# Designing a minibinder against a phage major tail protein

A site made mostly of β strands and loops, with small polar side chains scattered among hydrophobic ones, poses a problem of chemical exchange. A binder must displace water from the surface while leaving the polar groups it buries with suitable partners. Here the site belongs to a TP901-1 family phage major tail protein from Alphaproteobacteria, possibly a single domain of it, and the binder has 63 residues. All structures and outcomes described here come from computation, and none has been measured.

Target sequence: MTAESGAGFLLKAGDGSSPENYTTLAGLRSTSMTVNAGSVDITHKGSGGWRELLGRAGVRSLSVSAAGVFMDASAETRVRQNALDGRLASYQLVFANGDSFEGRFLVTALAYAGDHDGERSYTVQLESSGPVAFSAGTTP

Starting binder: DDDRPATLTLPVDGIPLVLEKLSRRTADAVRRRVEEARRRGVPLSIVSVLRIAERVAEEERRR

The two are predicted to dock like this:
Amino acid sequence: MTAESGAGFLLKAGDGSSPENYTTLAGLRSTSMTVNAGSVDITHKGSGGWRELLGRAGVRSLSVSAAGVFMDASAETRVRQNALDGRLASYQLVFANGDSFEGRFLVTALAYAGDHDGERSYTVQLESSGPVAFSAGTTP
Amino acid sequence: DDDRPATLTLPVDGIPLVLEKLSRRTADAVRRRVEEARRRGVPLSIVSVLRIAERVAEEERRR
Repeated sequence: MTAESGAGFLLKAGDGSSPENYTTLAGLRSTSMTVNAGSVDITHKGSGGWRELLGRAGVRSLSVSAAGVFMDASAETRVRQNALDGRLASYQLVFANGDSFEGRFLVTALAYAGDHDGERSYTVQLESSGPVAFSAGTTP
Repeated sequence: DDDRPATLTLPVDGIPLVLEKLSRRTADAVRRRVEEARRRGVPLSIVSVLRIAERVAEEERRR
């Protein structure tokens, strides 16, 4: 039984190694993506492409919200430590179609909640700093 | 020009995609084009929606 039908993308946290080692945040049940784009910047500086919108032409940031259930948590521990330290760290977003985004993000909010069943949930918000690289998925 | 910021939320690629700080005119035009693409069965991705938004913004500039 899959619990995360409709989550949209996997979120992977890098551990700061060289080369970077990414671990998936398990238990995600929902995700969303917010693009902050100044209305004037899109109007006056528009060109094609995700990278252009994020890195050059007036997209100020990419924000990610994700929510899920604690599962077993080396990636969750990493994200908590990054939040507590204010550390800009590497993350990947991997969509079901194989497309991926990778960049440096700051954890801007991390919240935990207990529930009536004893199941613990968490939410996390990330804000990009600098460019976000896009890779198109390798089609089957 | 009265370009107060607007926010547009669209379901794309299985997530809510939120576009913030658009002009109201741009947001309305992007919503209309996305809705039309969906009626026609045109596939949409995060990138294709962002390209629609760019195109709308260029059209607004040429006004």

The starting binder has no reliably modelled position on the target. Each trial mutates the incumbent, the best design so far, and is compared with it.

## Trial 1: I15A

With I15A, predicted affinity is lower. The mutation trims a branched hydrocarbon in the binder's second strand to a methyl group. Neither version docks convincingly, so no particular lost contact can be blamed. The starting design remains the incumbent.

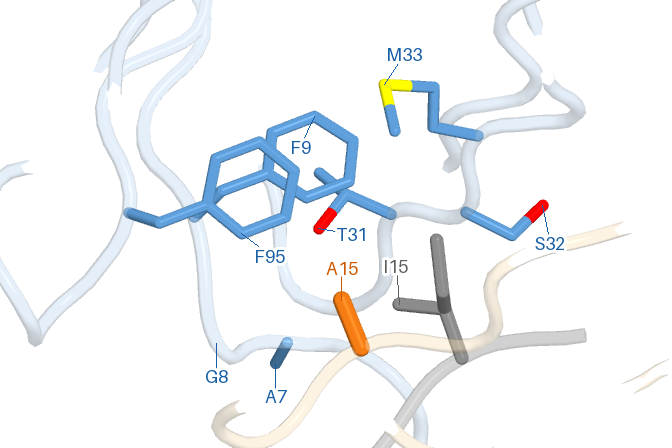
I15A near target Ala7, Phe9, Met33 and Phe95, with the old side chain in gray, the new one in orange and the target in blue. Only one of the repeated predictions is pictured each time, with dashes for its possible hydrogen bonds; the discussion ignores those that don't recur across predictions.

## Trial 2: E20T

E20T leaves predicted affinity essentially unchanged. Farther along the same strand, it exchanges a flexible, charged side chain for a short, neutral one. The binder's placement stays uncertain, and the mutation is not kept.

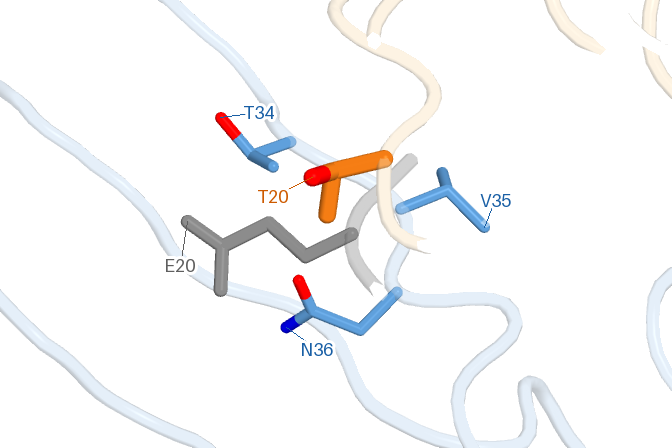
E20T near target Thr34, Val35 and Asn36.

## Trial 3: L50Y

L50Y is predicted to be harmful. Tyrosine brings a rigid ring and a hydroxyl into the binder's second helix, but with neither design reliably placed, contacts cannot explain the result. Leu50 stays.

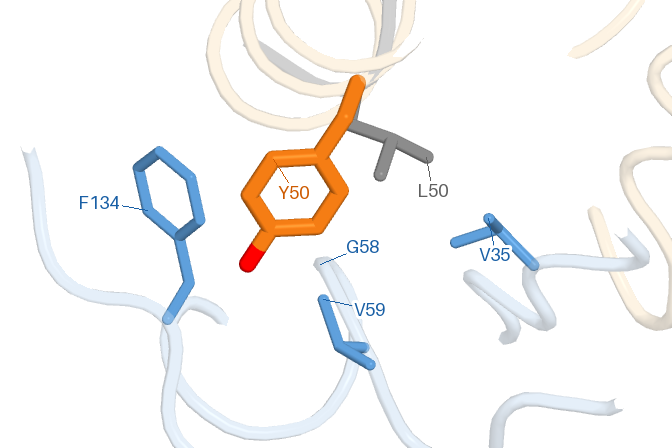
L50Y near target Val35, Gly58, Val59 and Phe134, with the old binder laid onto the new pose.

## Trial 4: P16V + K21H + A29R + E54Q

The modelled interface improves with P16V + K21H + A29R + E54Q, and the binder now has a defined position. The backbone of binder Val16 hydrogen-bonds to the backbones of target Thr31 and Met33, and the residue rests against target Ser32. Binder His21, in the following loop, lies against target Asn36 and hydrogen-bonds to it. Gln54, in the second helix, meets target Ile42 and bonds to its backbone. Arg29, in the first helix, makes no lasting contact.

Proline lacks the amide hydrogen needed for regular strand pairing, so its removal plausibly lets the binder's strand join the target's. The mutations arrive together, however, and none can be credited alone. All four pass into the new incumbent.

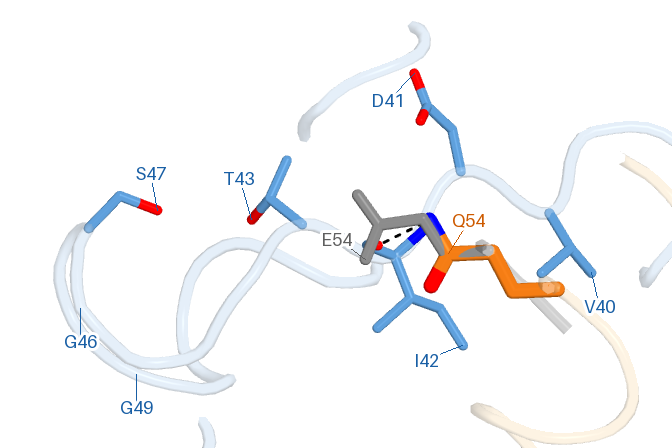
E54Q near target Val40, Asp41, Ile42 and Thr43.

## Trial 5: D13N

Predicted affinity is higher with D13N. In the loop before the pairing strand, binder Asp13 only grazes target Phe95, Ala96 and Asn97. Asn13 is similarly peripheral, brushing target Gly6, Ala7 and Asn97, but the binder settles differently. Its Gly14 gains a backbone hydrogen bond with target Gly6, and its Ile15 gives up target Phe9 for Ser30 and Ser32.

An amide is easier to strip of water than a carboxylate, which may let this loop approach the target more closely. Asn13 is carried forward.

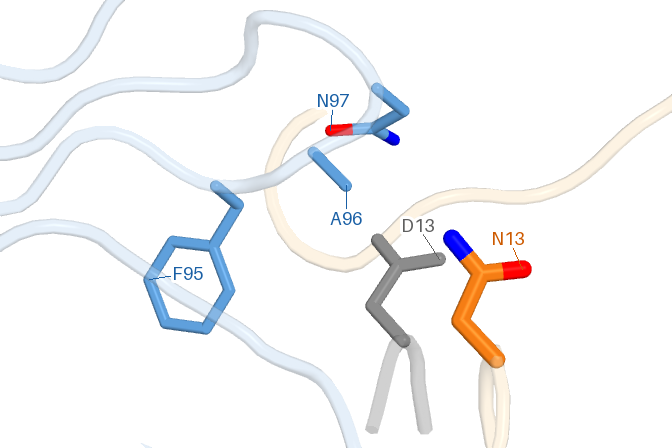
D13N near target Phe95, Ala96 and Asn97.

## Trial 6: V18T + E20T

V18T + E20T is predicted to be helpful. Binder Thr18 preserves the backbone bonds that valine makes with target Met33 and Val35, along with its contact with Thr34. Binder Thr20 keeps the backbone pairing with target Val35 and Ala37, and trades glutamate's contact with Thr34 for a further hydrogen bond to the Val35 backbone. Elsewhere, binder Val16 loses target Ser32, and binder Val47 loses target Phe101.

Threonine favors strand geometry and carries a hydroxyl, a reasonable match for this polar face of the target strand. E20T alone made no difference in the undocked starting design, so the gain could reflect the new context, V18T or both. Both threonines join the incumbent.

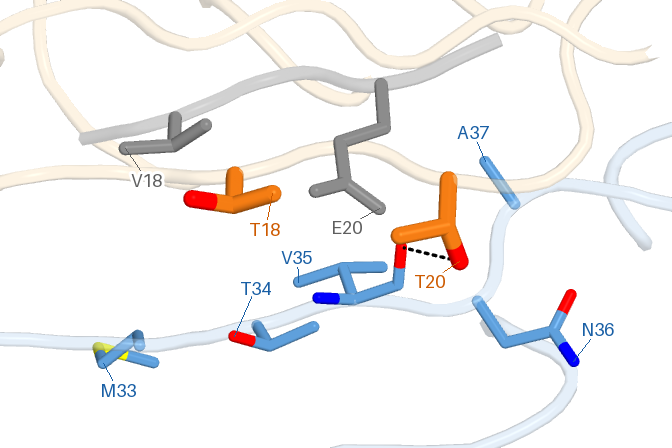
V18T + E20T near target Met33, Thr34, Val35, Asn36 and Ala37.

## Trial 7: I46Y

I46Y makes predicted affinity much lower. Binder Ile46, at the start of the second helix, nestles against target Met33 and Phe101. With tyrosine there, the binder can no longer be placed reliably. The ring is probably too large for a space that suits a compact aliphatic group, and Ile46 is retained.

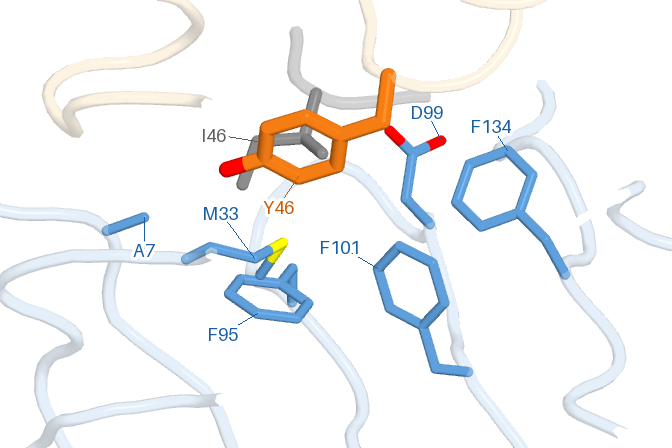
I46Y near target Met33, Phe95, Asp99 and Phe101.

## Trial 8: D3M + P5V + L22A + S45D

The modelled interface deteriorates sharply with D3M + P5V + L22A + S45D, and the defined binding position is lost. All four mutations fall in binder loops. In the incumbent, Asp3 and Pro5 have no persistent partners, Leu22 skims target Ala37, and Ser45 hydrogen-bonds to target Asp99.

Replacing that serine with aspartate would set one negative charge against another. This is a likely source of trouble, though it is not tested alone. The set is discarded.

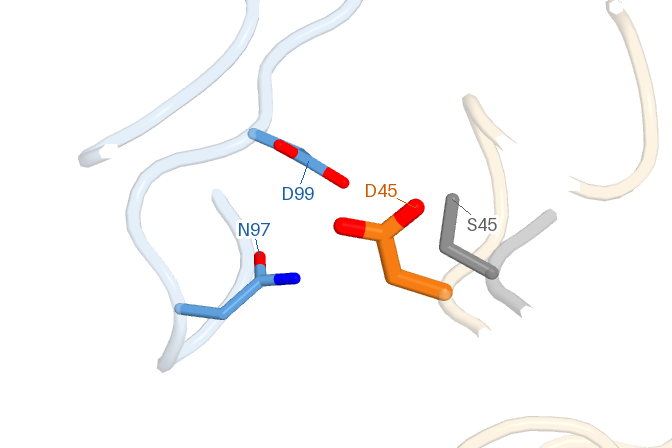
S45D near target Asn97 and Asp99.

## Trial 9: H21F

Predicted affinity is far lower with H21F. Binder His21 both touches and hydrogen-bonds to target Asn36, whereas the phenylalanine variant finds no dependable placement. Phenylalanine keeps a flat ring but has no nitrogen to donate or accept a hydrogen bond, which suggests that polarity matters here. The incumbent keeps His21.

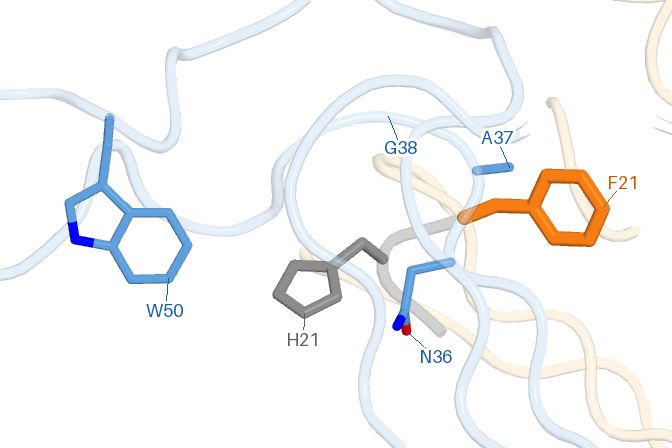
H21F near target Asn36, Ala37, Gly38 and Trp50.

## Trial 10: D3Y

D3Y is predicted to be harmless, with no clear benefit. Asp3, near the binder's amino terminus, has no regular partner, and Tyr3 only brushes target Trp50. Binder Val47 also regains target Phe101. A glancing contact from a presumably mobile tail seems to add little, and the incumbent stands.

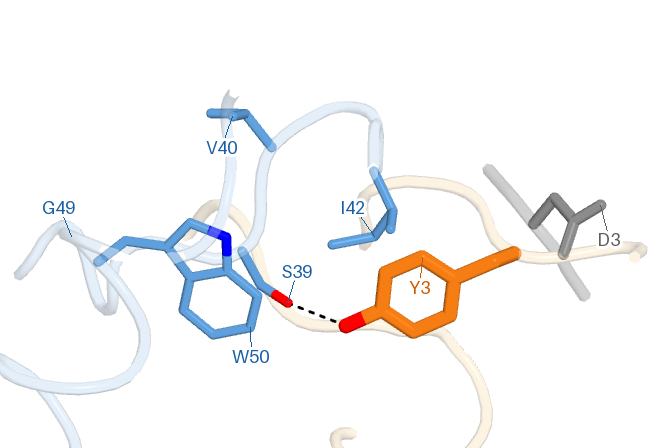
D3Y near target Val40, Ile42 and Trp50.

## Trial 11: I46T

With I46T, the modelled interface deteriorates. Isoleucine's firm contact with target Met33 and Phe101 gives way to threonine's faint contact with Met33, Asp99 and Phe101. Binder Ile15 loses target Ser30, although binder Val47 picks up target Phe101.

Threonine keeps the branched shape but is shorter and more polar. Taken with the tyrosine result, this suggests that the position needs a nonpolar side chain of about isoleucine's size. The mutation is dropped.

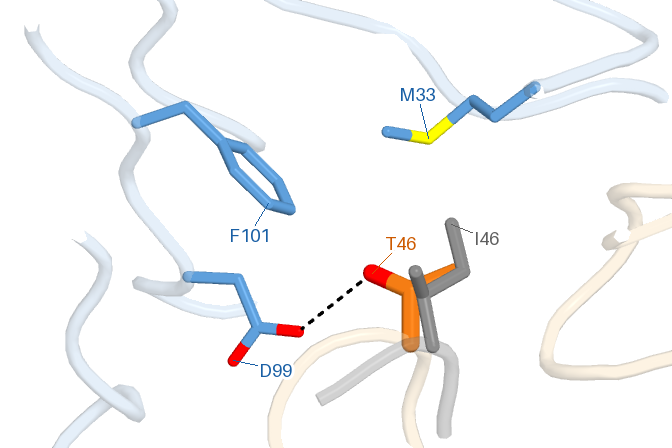
I46T near target Met33, Asp99 and Phe101.

## Trial 12: I15W + R24H

I15W + R24H is predicted to be very harmful. Binder Ile15 lies against target Ala7 and the stretch from Ser30 to Met33. Trp15 retains these neighbors and also reaches target Phe95. Binder position 24, in the first helix, has no consistent contact as either arginine or histidine.

The contacts do not explain the loss. The bulky indole may strain the fit, or histidine may disturb the binder's own structure. Neither mutation is kept.

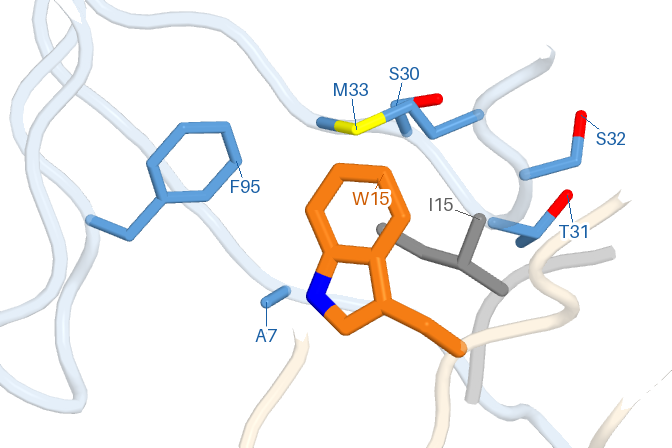
I15W near target Ala7, Ser30, Thr31, Ser32, Met33 and Phe95.

## Trial 13: V47I + L50F

V47I + L50F leaves predicted affinity much lower. Both mutations enlarge side chains on the binder's second helix. Ile47 keeps valine's contacts with target Asp99, Phe134, Ser135 and Ala136, and adds Phe101. Phe50 still meets target Val35 and Phe134 but loses leucine's contacts with Val59 and Phe101.

The added bulk may keep the helix from seating properly. A poorly fitting ring at position 50 would agree with the earlier L50Y result, but Ile47 may share the blame. The incumbent is unchanged.

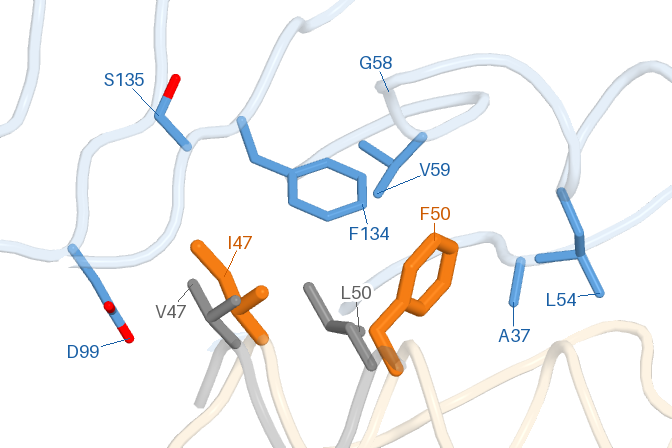
V47I + L50F near target Val59, Asp99, Phe134 and Ser135.

## Trial 14: I15N + L19W

The modelled interface deteriorates severely under I15N + L19W, leaving no trustworthy docking arrangement. In the incumbent, binder Ile15 covers the target patch around Ala7 and Met33, and binder Leu19 leans on target Val35. Asparagine puts a polar amide in place of the first hydrocarbon, while tryptophan greatly enlarges the second. Either could upset the strand pairing, and both are rejected.

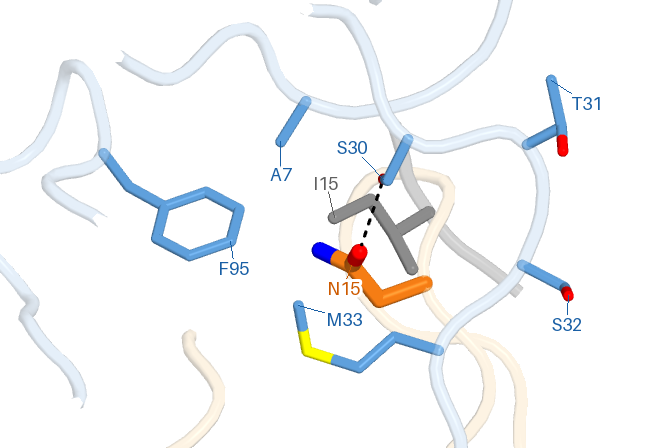
I15N near target Ala7, Ser30, Thr31, Ser32, Met33 and Phe95.

## Trial 15: L17M + R61H

For L17M + R61H, predicted affinity is far lower. Binder Leu17, in the middle of the pairing strand, sits against target Met33, whereas Met17 only skims target Met33 and Val35. Binder position 61, late in the second helix, has no stable partner before or after. Binder Val47 recovers target Phe101.

Unbranched, flexible methionine may fill the space less well than leucine, although an indirect effect of His61 cannot be excluded. The pair is not adopted.

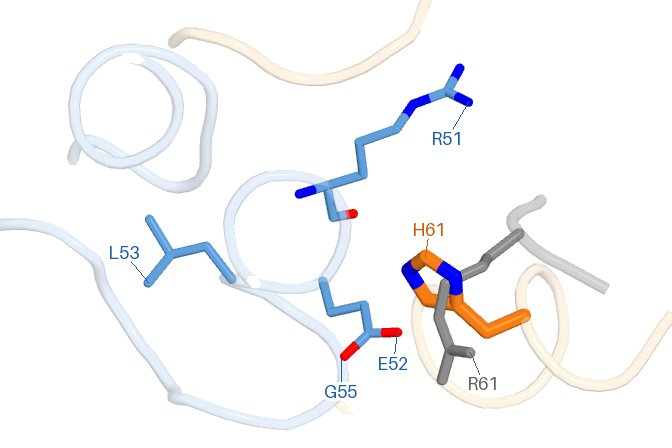
R61H near target Arg51, Glu52, Leu53 and Gly55.

## Trial 16: S23T + A53L

The modelled interface improves with S23T + A53L. Binder loop position 23 makes no sustained contact as serine or threonine. In the second helix, Leu53 just reaches target Ala37, where alanine has no regular partner. Binder Val47 again meets target Phe101, but that contact also appears in variants that fare no better than the incumbent.

These small changes do not clearly account for the gain. Leucine may fill space at the rim or steady the binder's fold. Both mutations are kept.

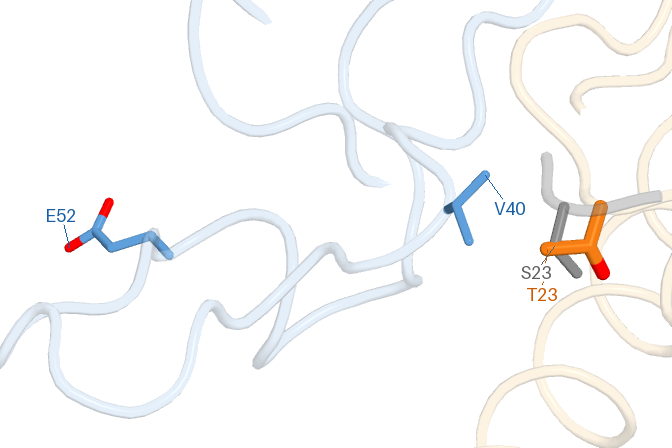
S23T near target Val40 and Glu52.

## The overall best design

The design from trial 16 is the best, with much higher predicted affinity than the start and a confidently modelled interface. It carries D13N + P16V + V18T + E20T + K21H + S23T + A29R + A53L + E54Q. In this model, binder Gln54 rests against target Ala57 instead of Ile42.

Final binder: DDDRPATLTLPVNGIVLTLTHLTRRTADRVRRRVEEARRRGVPLSIVSVLRILQRVAEEERRR

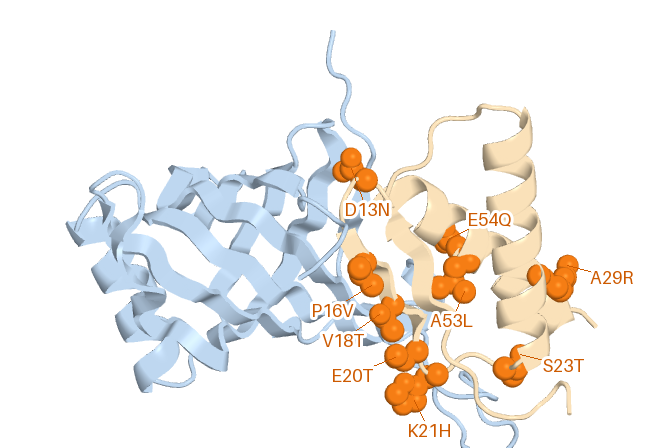
The whole final complex, with the target in pale blue, the binder in pale orange and side chains that differ from the start as orange spheres.

## What this target wants from a binder

The predictions favor a binder strand that pairs with the target backbone from Thr31 to Ala37. Binder Val16, Thr18 and Thr20 carry this pairing with β-branched, strand-forming residues, and binder Gly14 adds a backbone bond to target Gly6.

They also favor medium-sized aliphatic side chains over the target's hydrophobic patch. From the binder's strand, Ile15 and Leu17 meet target Met33, and Leu19 meets target Val35. From its helix, Ile46, Val47 and Leu50 together cover target Met33, Val35, Phe101 and Phe134.

At the margins, the models prefer neutral polar groups on the binder: asparagine at 13, histidine at 21 facing target Asn36, and serine at 45 facing target Asp99.

The predictions argue against a bulky or polar residue at binder position 46 and a nonpolar ring at 21. More tentatively, because the evidence comes from combined mutations or undocked designs, they disfavor proline at 16, a negative charge at 45, methionine at 17, a small or polar residue at 15, and aromatic rings at 15, 19 or 50.